How does a binder grip a helical surface where greasy and charged side chains sit side by side? It must cover the former without stranding the latter away from water or a polar partner. Here that surface belongs to a conserved domain protein from Streptococcus parauberis, and the binder is a nanobody. Structures and outcomes alike are computed, so read every effect on binding as a prediction.

Target: MKREKIPSQLVESIGWENEIVEIQFLNGYIHRFQDIPKIYFDELMLNITDEKIHDFATNNAGSRVRKERR

Starting nanobody: QVQLVESGGGLVQAGGSLRLSCAASGSILSIKAGGWYRQAPGKERELVAAITSGGSTDYADSVKGRFTISRDNAKNTVYLQMNSLKPEDTAVYYCNFFIRIRGGGSPVNRQYWGKGTPVTVSS

The two are predicted to dock like this:
Amino acid sequence: MKREKIPSQLVESIGWENEIVEIQFLNGYIHRFQDIPKIYFDELMLNITDEKIHDFATNNAGSRVRKERR
Amino acid sequence: QVQLVESGGGLVQAGGSLRLSCAASGSILSIKAGGWYRQAPGKERELVAAITSGGSTDYADSVKGRFTISRDNAKNTVYLQMNSLKPEDTAVYYCNFFIRIRGGGSPVNRQYWGKGTPVTVSS
């Protein structure tokens, strides 16, 4: 999926496609959140801050899929 | 199955107010999130205001302090109060709902769009 770069010291980029949000962290981890409607993503990106990212991840933790490199 | 009915748009002079309504009808269990988008001619559709089931709200910077989103859970309706309107607010306004509905046995969540309601703000 395409991700937008954001000005953050912890997050490199965030994207949405097919009800999946991906958050790419500067430490190399990618967190995927499933079943995220576009309105939730658009609200997240609206005036985005690190606090909004944290709240998003906390509120959607049950949908999270962690991706690791081998 | 589910229809969104928008109302409250029209022509208004700068400095005036409008109240938009978006009512969801059909086989609805709950509305999880609602919002208003707008699209001006030649521009991309943009989120203007959003409200969650918990009542948390968010606004575009261009409308903060002038627009207020609210909801009536009993009527499955979301409102947008637009005050101090400016010509740059001229657009087609679309409501969007993220709705929990009863599927064939288990509840599912689906996104629905309104047909759009034109708002024109004249100087």

Numbering runs sequentially along each chain, without an antibody scheme. Every change is to the binder and is judged against the parent sequence, the best design so far.

## Mutant 1

Problem: Binder Tyr59, in CDR2, hydrogen-bonds through its backbone to target Asn47, while Gln111, in CDR3, grazes target Pro37, Lys38 and Ile39. Does predicted binding survive Y59N with Q111T intact?

Solution: Yes, and it improves greatly, making this the parent sequence. Asn59 keeps the backbone bond, Thr111 brushes only target Pro37, and binder Tyr37 loses its packing on target Ile39. These contacts do not explain the gain, and neither change can be credited alone.

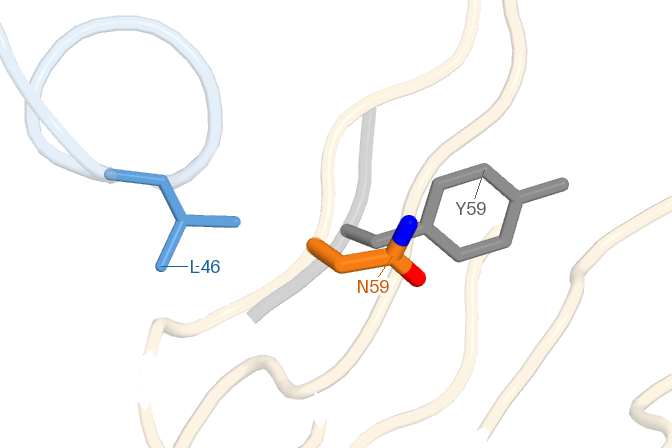
Y59N beside target Leu46, with the old side chain gray, the new one orange and the target blue. The close-ups each come from a single predicted structure, whose polar contacts are dashed; the text follows the consensus of the predictions, so the two can differ.

## Mutant 2

Problem: Binder Asn59 holds that backbone bond to target Asn47. Pick the word for predicted binding after N59L: stronger or weaker?

Solution: Neither; about equal, so Asn59 stays. Leucine makes the same bond, plausibly because a main-chain interaction needs no polar side chain.

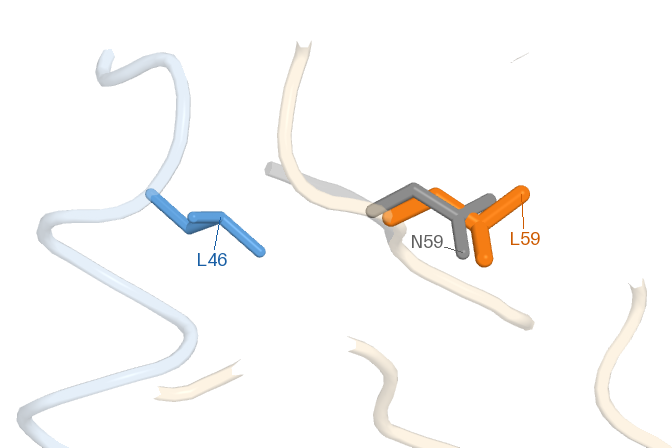
N59L beside target Leu46.

## Mutant 3

Problem: Binder Gly34, in CDR1, skims target Ile39, and Ala50, in CDR2, rests against target Glu43. Is the G34N, A50H mutant predicted to bind more strongly?

Solution: No, it appears to bind far more weakly and is dropped. No reliable pose emerges. Both changes add bulk, so crowding at either position is possible.

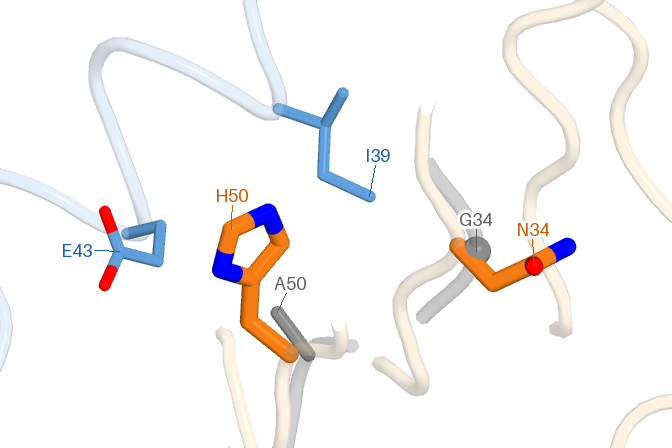
G34N and A50H overlaid on the parent's pose, with target Ile39 and Glu43.

## Mutant 4

Problem: Binder Asp58, in CDR2, lies against target Leu46 and the like-charged Glu43, hydrogen-bonds to Asn47 and forms a salt bridge with Lys52. Does D58E, together with G34D near target Ile39, sacrifice predicted binding strength?

Solution: Yes, a great deal, and the parent stands. The complex cannot be modelled with confidence. Asp34 may bury a charge, or the longer Glu58 may overshoot its partners.

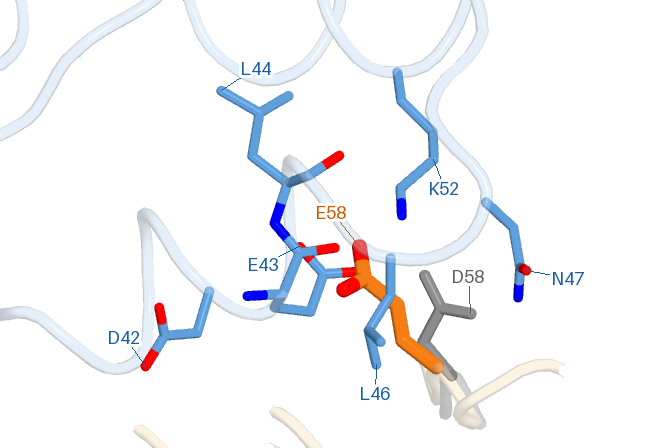
D58E overlaid on the parent's pose, with target Asp42, Glu43, Leu44, Leu46, Asn47 and Lys52.

## Mutant 5

Problem: Binder Gly34 and its CDR1 neighbor Gly35 both lightly touch target Ile39. Does G34A with G35R impair predicted binding?

Solution: Yes, severely, so neither is kept. No convincing pose is found. Arginine is the likelier cause, since it brings a long, charged chain to a spot that held only hydrogen.

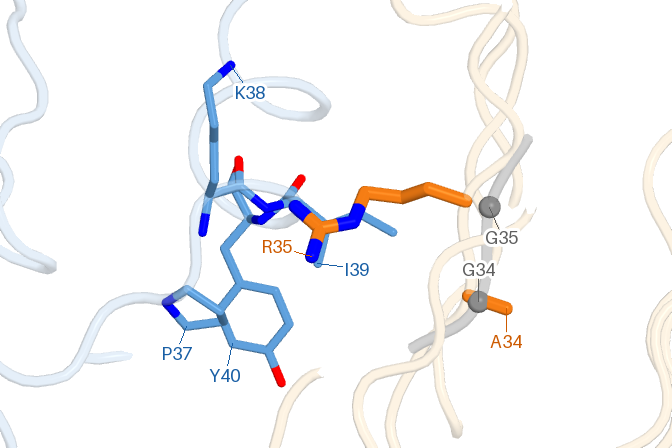
G34A and G35R overlaid on the parent's pose, with target Pro37, Lys38, Ile39 and Tyr40.

## Mutant 6

Problem: Binder Asn59 bonds to target Asn47, and Thr111 grazes target Pro37. Relative to the parent, is the N59S, T111P mutant a tighter or looser binder in the model?

Solution: Much looser, and it is discarded. Ser59 has no lasting target contact, while Pro111 packs against target Asp35. Proline restricts the backbone and may shift the fit, though serine could also contribute.

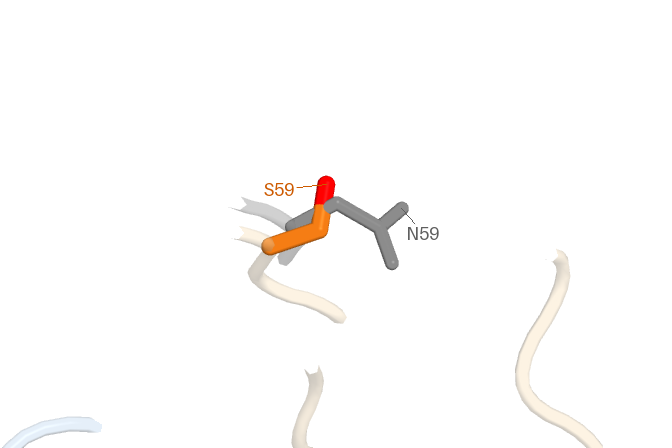
N59S, with the old binder overlaid on the new pose and no target residue near enough to draw.

## Mutant 7

Problem: Binder Phe98, in CDR3, lies against target Pro37 and Tyr40. Does predicted binding survive F98L intact?

Solution: No, it weakens sharply, and Phe98 stays. The model finds no dependable pose. Leucine is also hydrophobic, so this single change suggests that the broad, flat ring matters, as suits packing against proline and tyrosine.

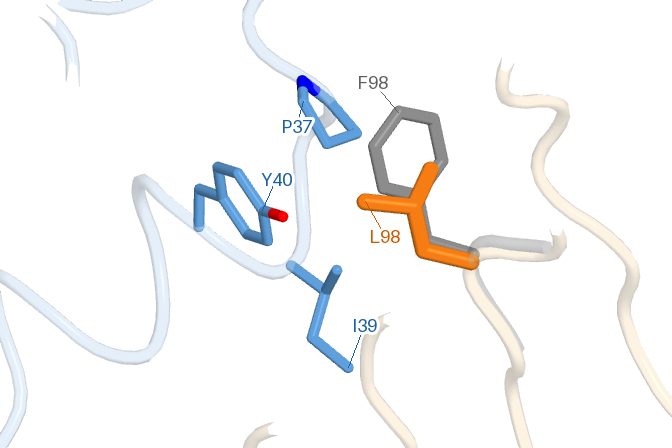
F98L overlaid on the parent's pose, with target Pro37, Ile39 and Tyr40.

## Mutant 8

Problem: Binder Lys32, in CDR1, brushes target Tyr40, and Asn96, in CDR3, brushes target Ile39. With K32P and N96Y, is predicted binding stronger or weaker?

Solution: Far weaker, so the parent remains. Pro32 packs against target Tyr40 and Tyr96 against target Pro37, but the nanobody sits differently. The new contacts probably come at the cost of the original fit.

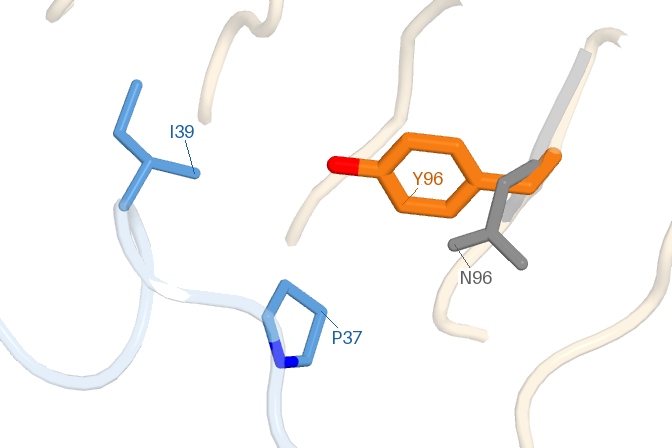
N96Y with target Pro37 and Ile39, the old binder overlaid on the new pose.

## Mutant 9

Problem: Binder Gly35 skims target Ile39, while Phe98 covers target Pro37 and Tyr40. Is the G35A, F98P mutant predicted to bind more strongly?

Solution: No, it appears much weaker and is set aside, with no trustworthy pose. Losing the aromatic ring could suffice, given F98L, so we learn little about Ala35.

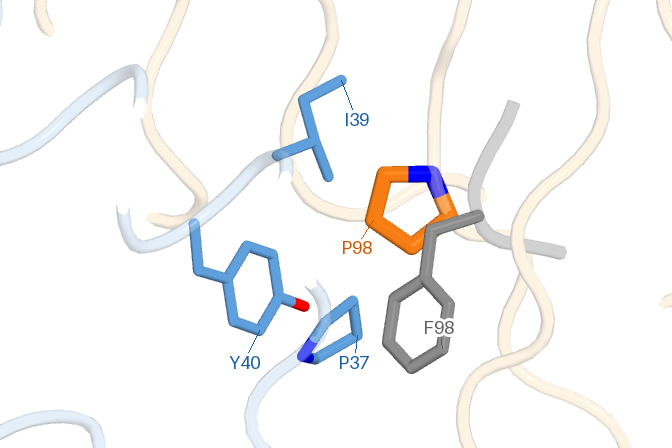
F98P with target Pro37, Ile39 and Tyr40.

## Mutant 10

Problem: Binder Asp58 meets target Glu43, Leu46, Asn47 and Lys52, and Asn96 just reaches target Ile39. Does D58N with N96W sacrifice predicted strength?

Solution: Yes, heavily, and the pair is rejected. No pose is secure. Asparagine is about the size of aspartate, so the bulky tryptophan is the more natural suspect.

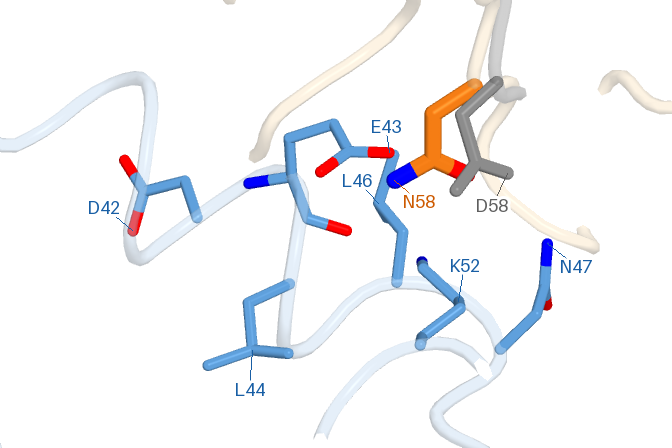
D58N overlaid on the parent's pose, with target Asp42, Glu43, Leu44, Leu46, Asn47 and Lys52.

## Mutant 11

Problem: Binder Ala33, in CDR1, packs against target Tyr40. Does A33M impair predicted binding?

Solution: No, it improves binding and becomes the parent sequence. Met33 reaches target Ile39, Tyr40 and Glu43; its flexible, nonpolar chain probably fills space that alanine leaves open. Binder Tyr37 and Asn96 now also pack against target Ile39, and binder Lys64 hydrogen-bonds to target Asn47. Binder Asp58 stops packing against target Glu43, though their charges remain close.

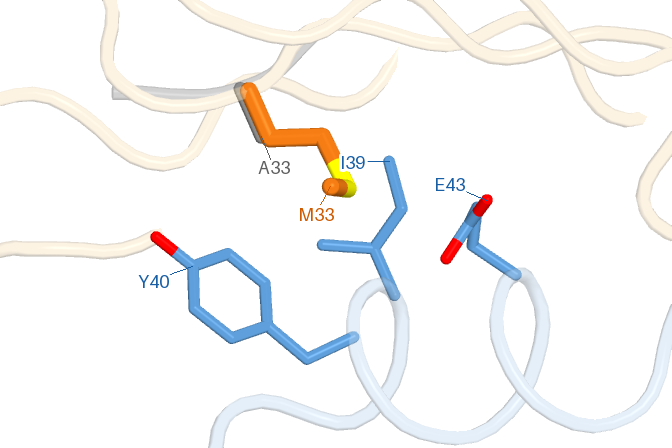
A33M with target Ile39, Tyr40 and Glu43.

## Mutant 12

Problem: Binder Asp58 still pairs with target Lys52 near the like-charged Glu43, while Gly103, in CDR3, has no regular target contact. Is the D58N, G103E mutant predicted to be tighter or looser?

Solution: Neither; it matches the parent, which stays. Asn58 loses the salt bridge but hydrogen-bonds to target Glu43 and Asn47 and to the backbone of Glu43 and Leu46, packing against both. Glu103 finds no partner. The trade at position 58 may be even, or Glu103 may mask a benefit.

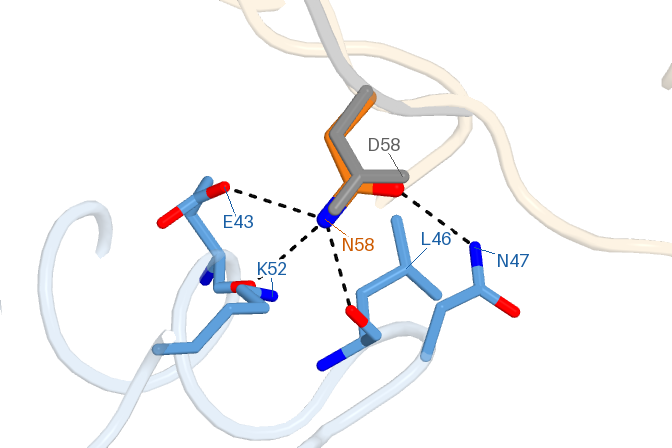
D58N with target Glu43, Leu46, Asn47 and Lys52.

## Mutant 13

Problem: Binder Gly35 lies just within reach of target Ile39. Does predicted binding survive G35D intact?

Solution: No, it falls steeply, and glycine is retained. No credible pose remains. A carboxylate beside isoleucine probably loses water without gaining a partner, and there may be no room for it.

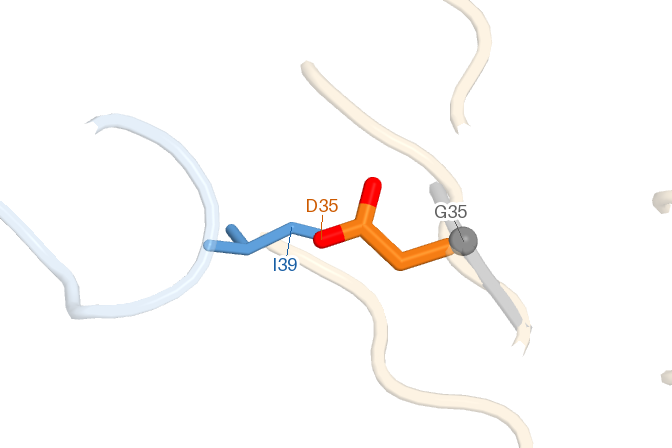
G35D overlaid on the parent's pose, with target Ile39.

## Mutant 14

Problem: Binder Pro107, in CDR3, makes no persistent target contact. Stronger or weaker: what is predicted for P107L?

Solution: Neither; about equal, and proline stays. Leu107 also fails to engage the target, so its hydrophobic surface presumably has nothing there to cover.

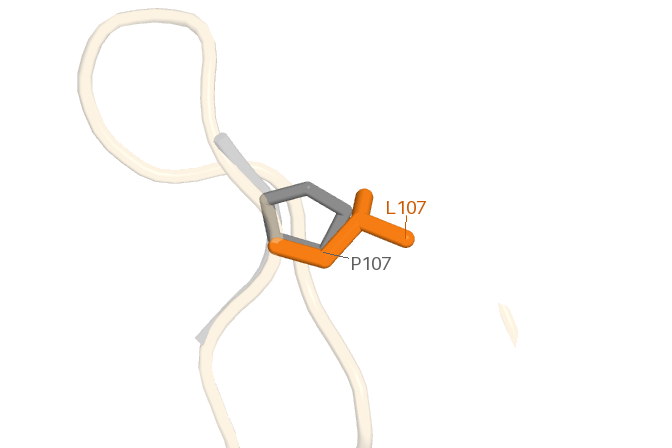
P107L, with no target residue near enough to draw.

## Mutant 15

Problem: Binder Ser56, in CDR2, has no stable target contact, and Asp58 sits among target Glu43, Leu46, Asn47 and Lys52. Is the S56H, D58N mutant predicted to bind more strongly?

Solution: Yes, it appears stronger and becomes the parent sequence. Asn58 forms the same network as in mutant 12, and its neutral amide plausibly relieves repulsion from target Glu43. Yet His56 makes no lasting contact, so contacts cannot explain why this pair does better. The credit belongs to the combination.

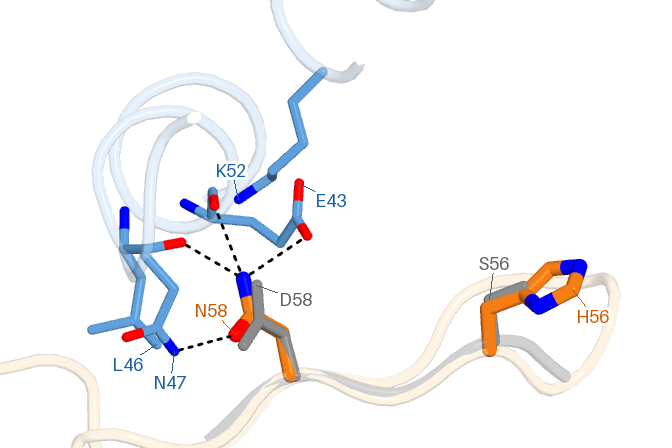
S56H and D58N with target Glu43, Leu46, Asn47 and Lys52.

## Mutant 16

Problem: Binder Gly34 grazes target Ile39. Does G34A alone sacrifice predicted strength?

Solution: No, strength is preserved, but without a gain Gly34 stays. Ala34 makes the same slight contact. A methyl group seems to fit, which points toward Arg35 as the trouble in mutant 5, although the parent has since changed.

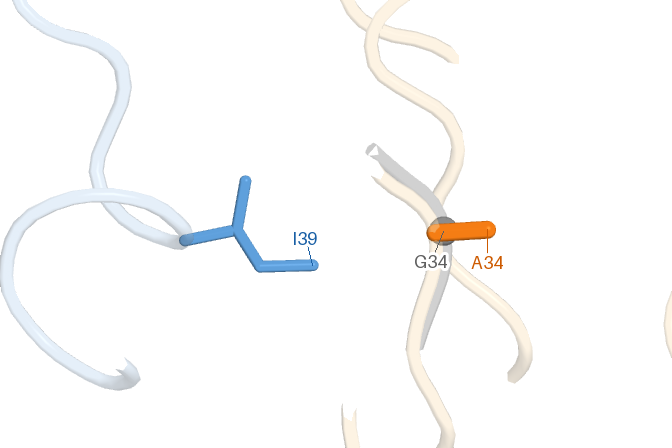
G34A with target Ile39.

## Mutant 17

Problem: Binder Ala50 rests on target Glu43, and Phe98 on target Pro37 and Tyr40. Does A50G with F98E impair predicted binding?

Solution: Yes, badly, and both are dropped. Gly50 loses its contact. Glu98 hydrogen-bonds to and packs against target Tyr40 but leaves Pro37. A hydrogen bond probably cannot replace the ring, though the missing methyl at position 50 may also cost something.

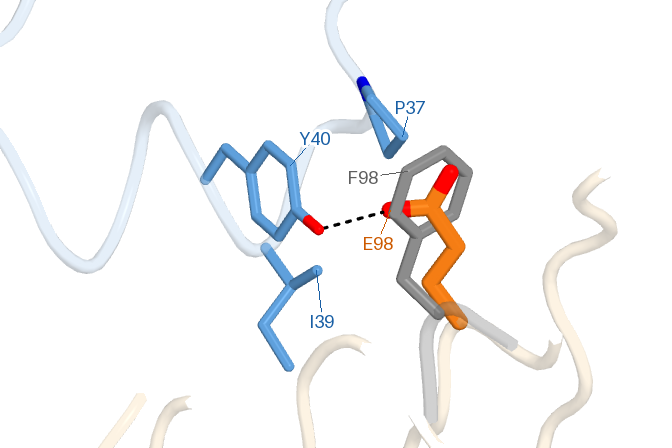
F98E with target Pro37, Ile39 and Tyr40.

## Mutant 18

Problem: Binder Ala50 touches target Glu43, and Asn96 packs against target Ile39. Is the A50Y, N96S mutant predicted to be tighter or looser?

Solution: Far looser, so the parent holds. The model settles on no clear pose. Tyrosine may crowd target Glu43, or serine may give up useful packing.

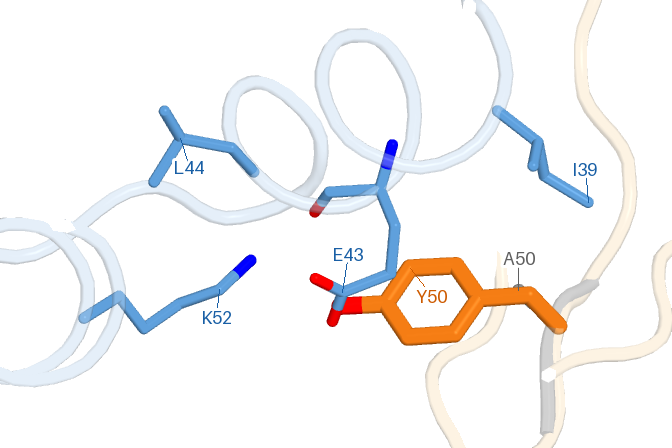
A50Y overlaid on the parent's pose, with target Ile39, Glu43, Leu44 and Lys52.

## What the target asks for

The best design is mutant 15, carrying A33M, S56H, D58N, Y59N and Q111T. It is predicted to bind far better than the starting nanobody, with a confidently modelled interface.

Final nanobody: QVQLVESGGGLVQAGGSLRLSCAASGSILSIKMGGWYRQAPGKERELVAAITSGGHTNNADSVKGRFTISRDNAKNTVYLQMNSLKPEDTAVYYCNFFIRIRGGGSPVNRTYWGKGTPVTVSS

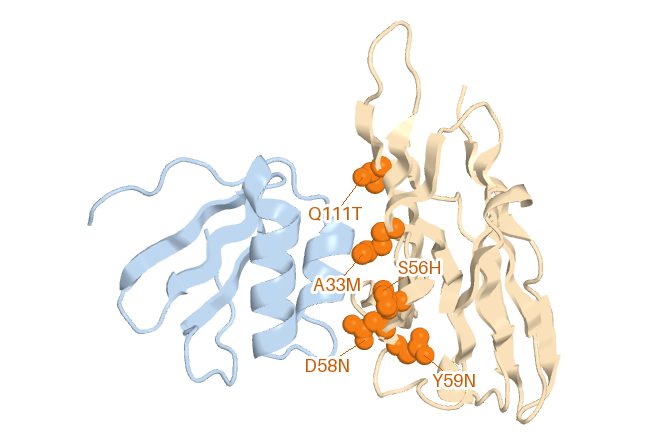
The final complex, with the target pale blue, the binder pale orange and the changed side chains as orange spheres.

The predictions favor nonpolar cover for target Pro37, Ile39 and Tyr40: an aromatic ring at binder position 98 and a long, flexible methionine at 33, supported by Asn96. Binder framework residues stay in place throughout, with Tyr37 packing on target Ile39 and hydrogen-bonding to Asp42, and Leu47 lying against target Asp42, Glu43 and Leu46.

Around target Glu43, Leu46 and Asn47, they favor a small Ala50, a hydrogen-bonding Asn58 accompanied by His56, and a backbone bond from position 59, where asparagine and leucine do equally well.

They favor keeping binder position 34 small and 35 as glycine. Avoid charge at 35 and loss of the ring at 98. Be wary of bulky rings at 50 and 96 and of proline at 32 or 111, though these appear only in paired changes.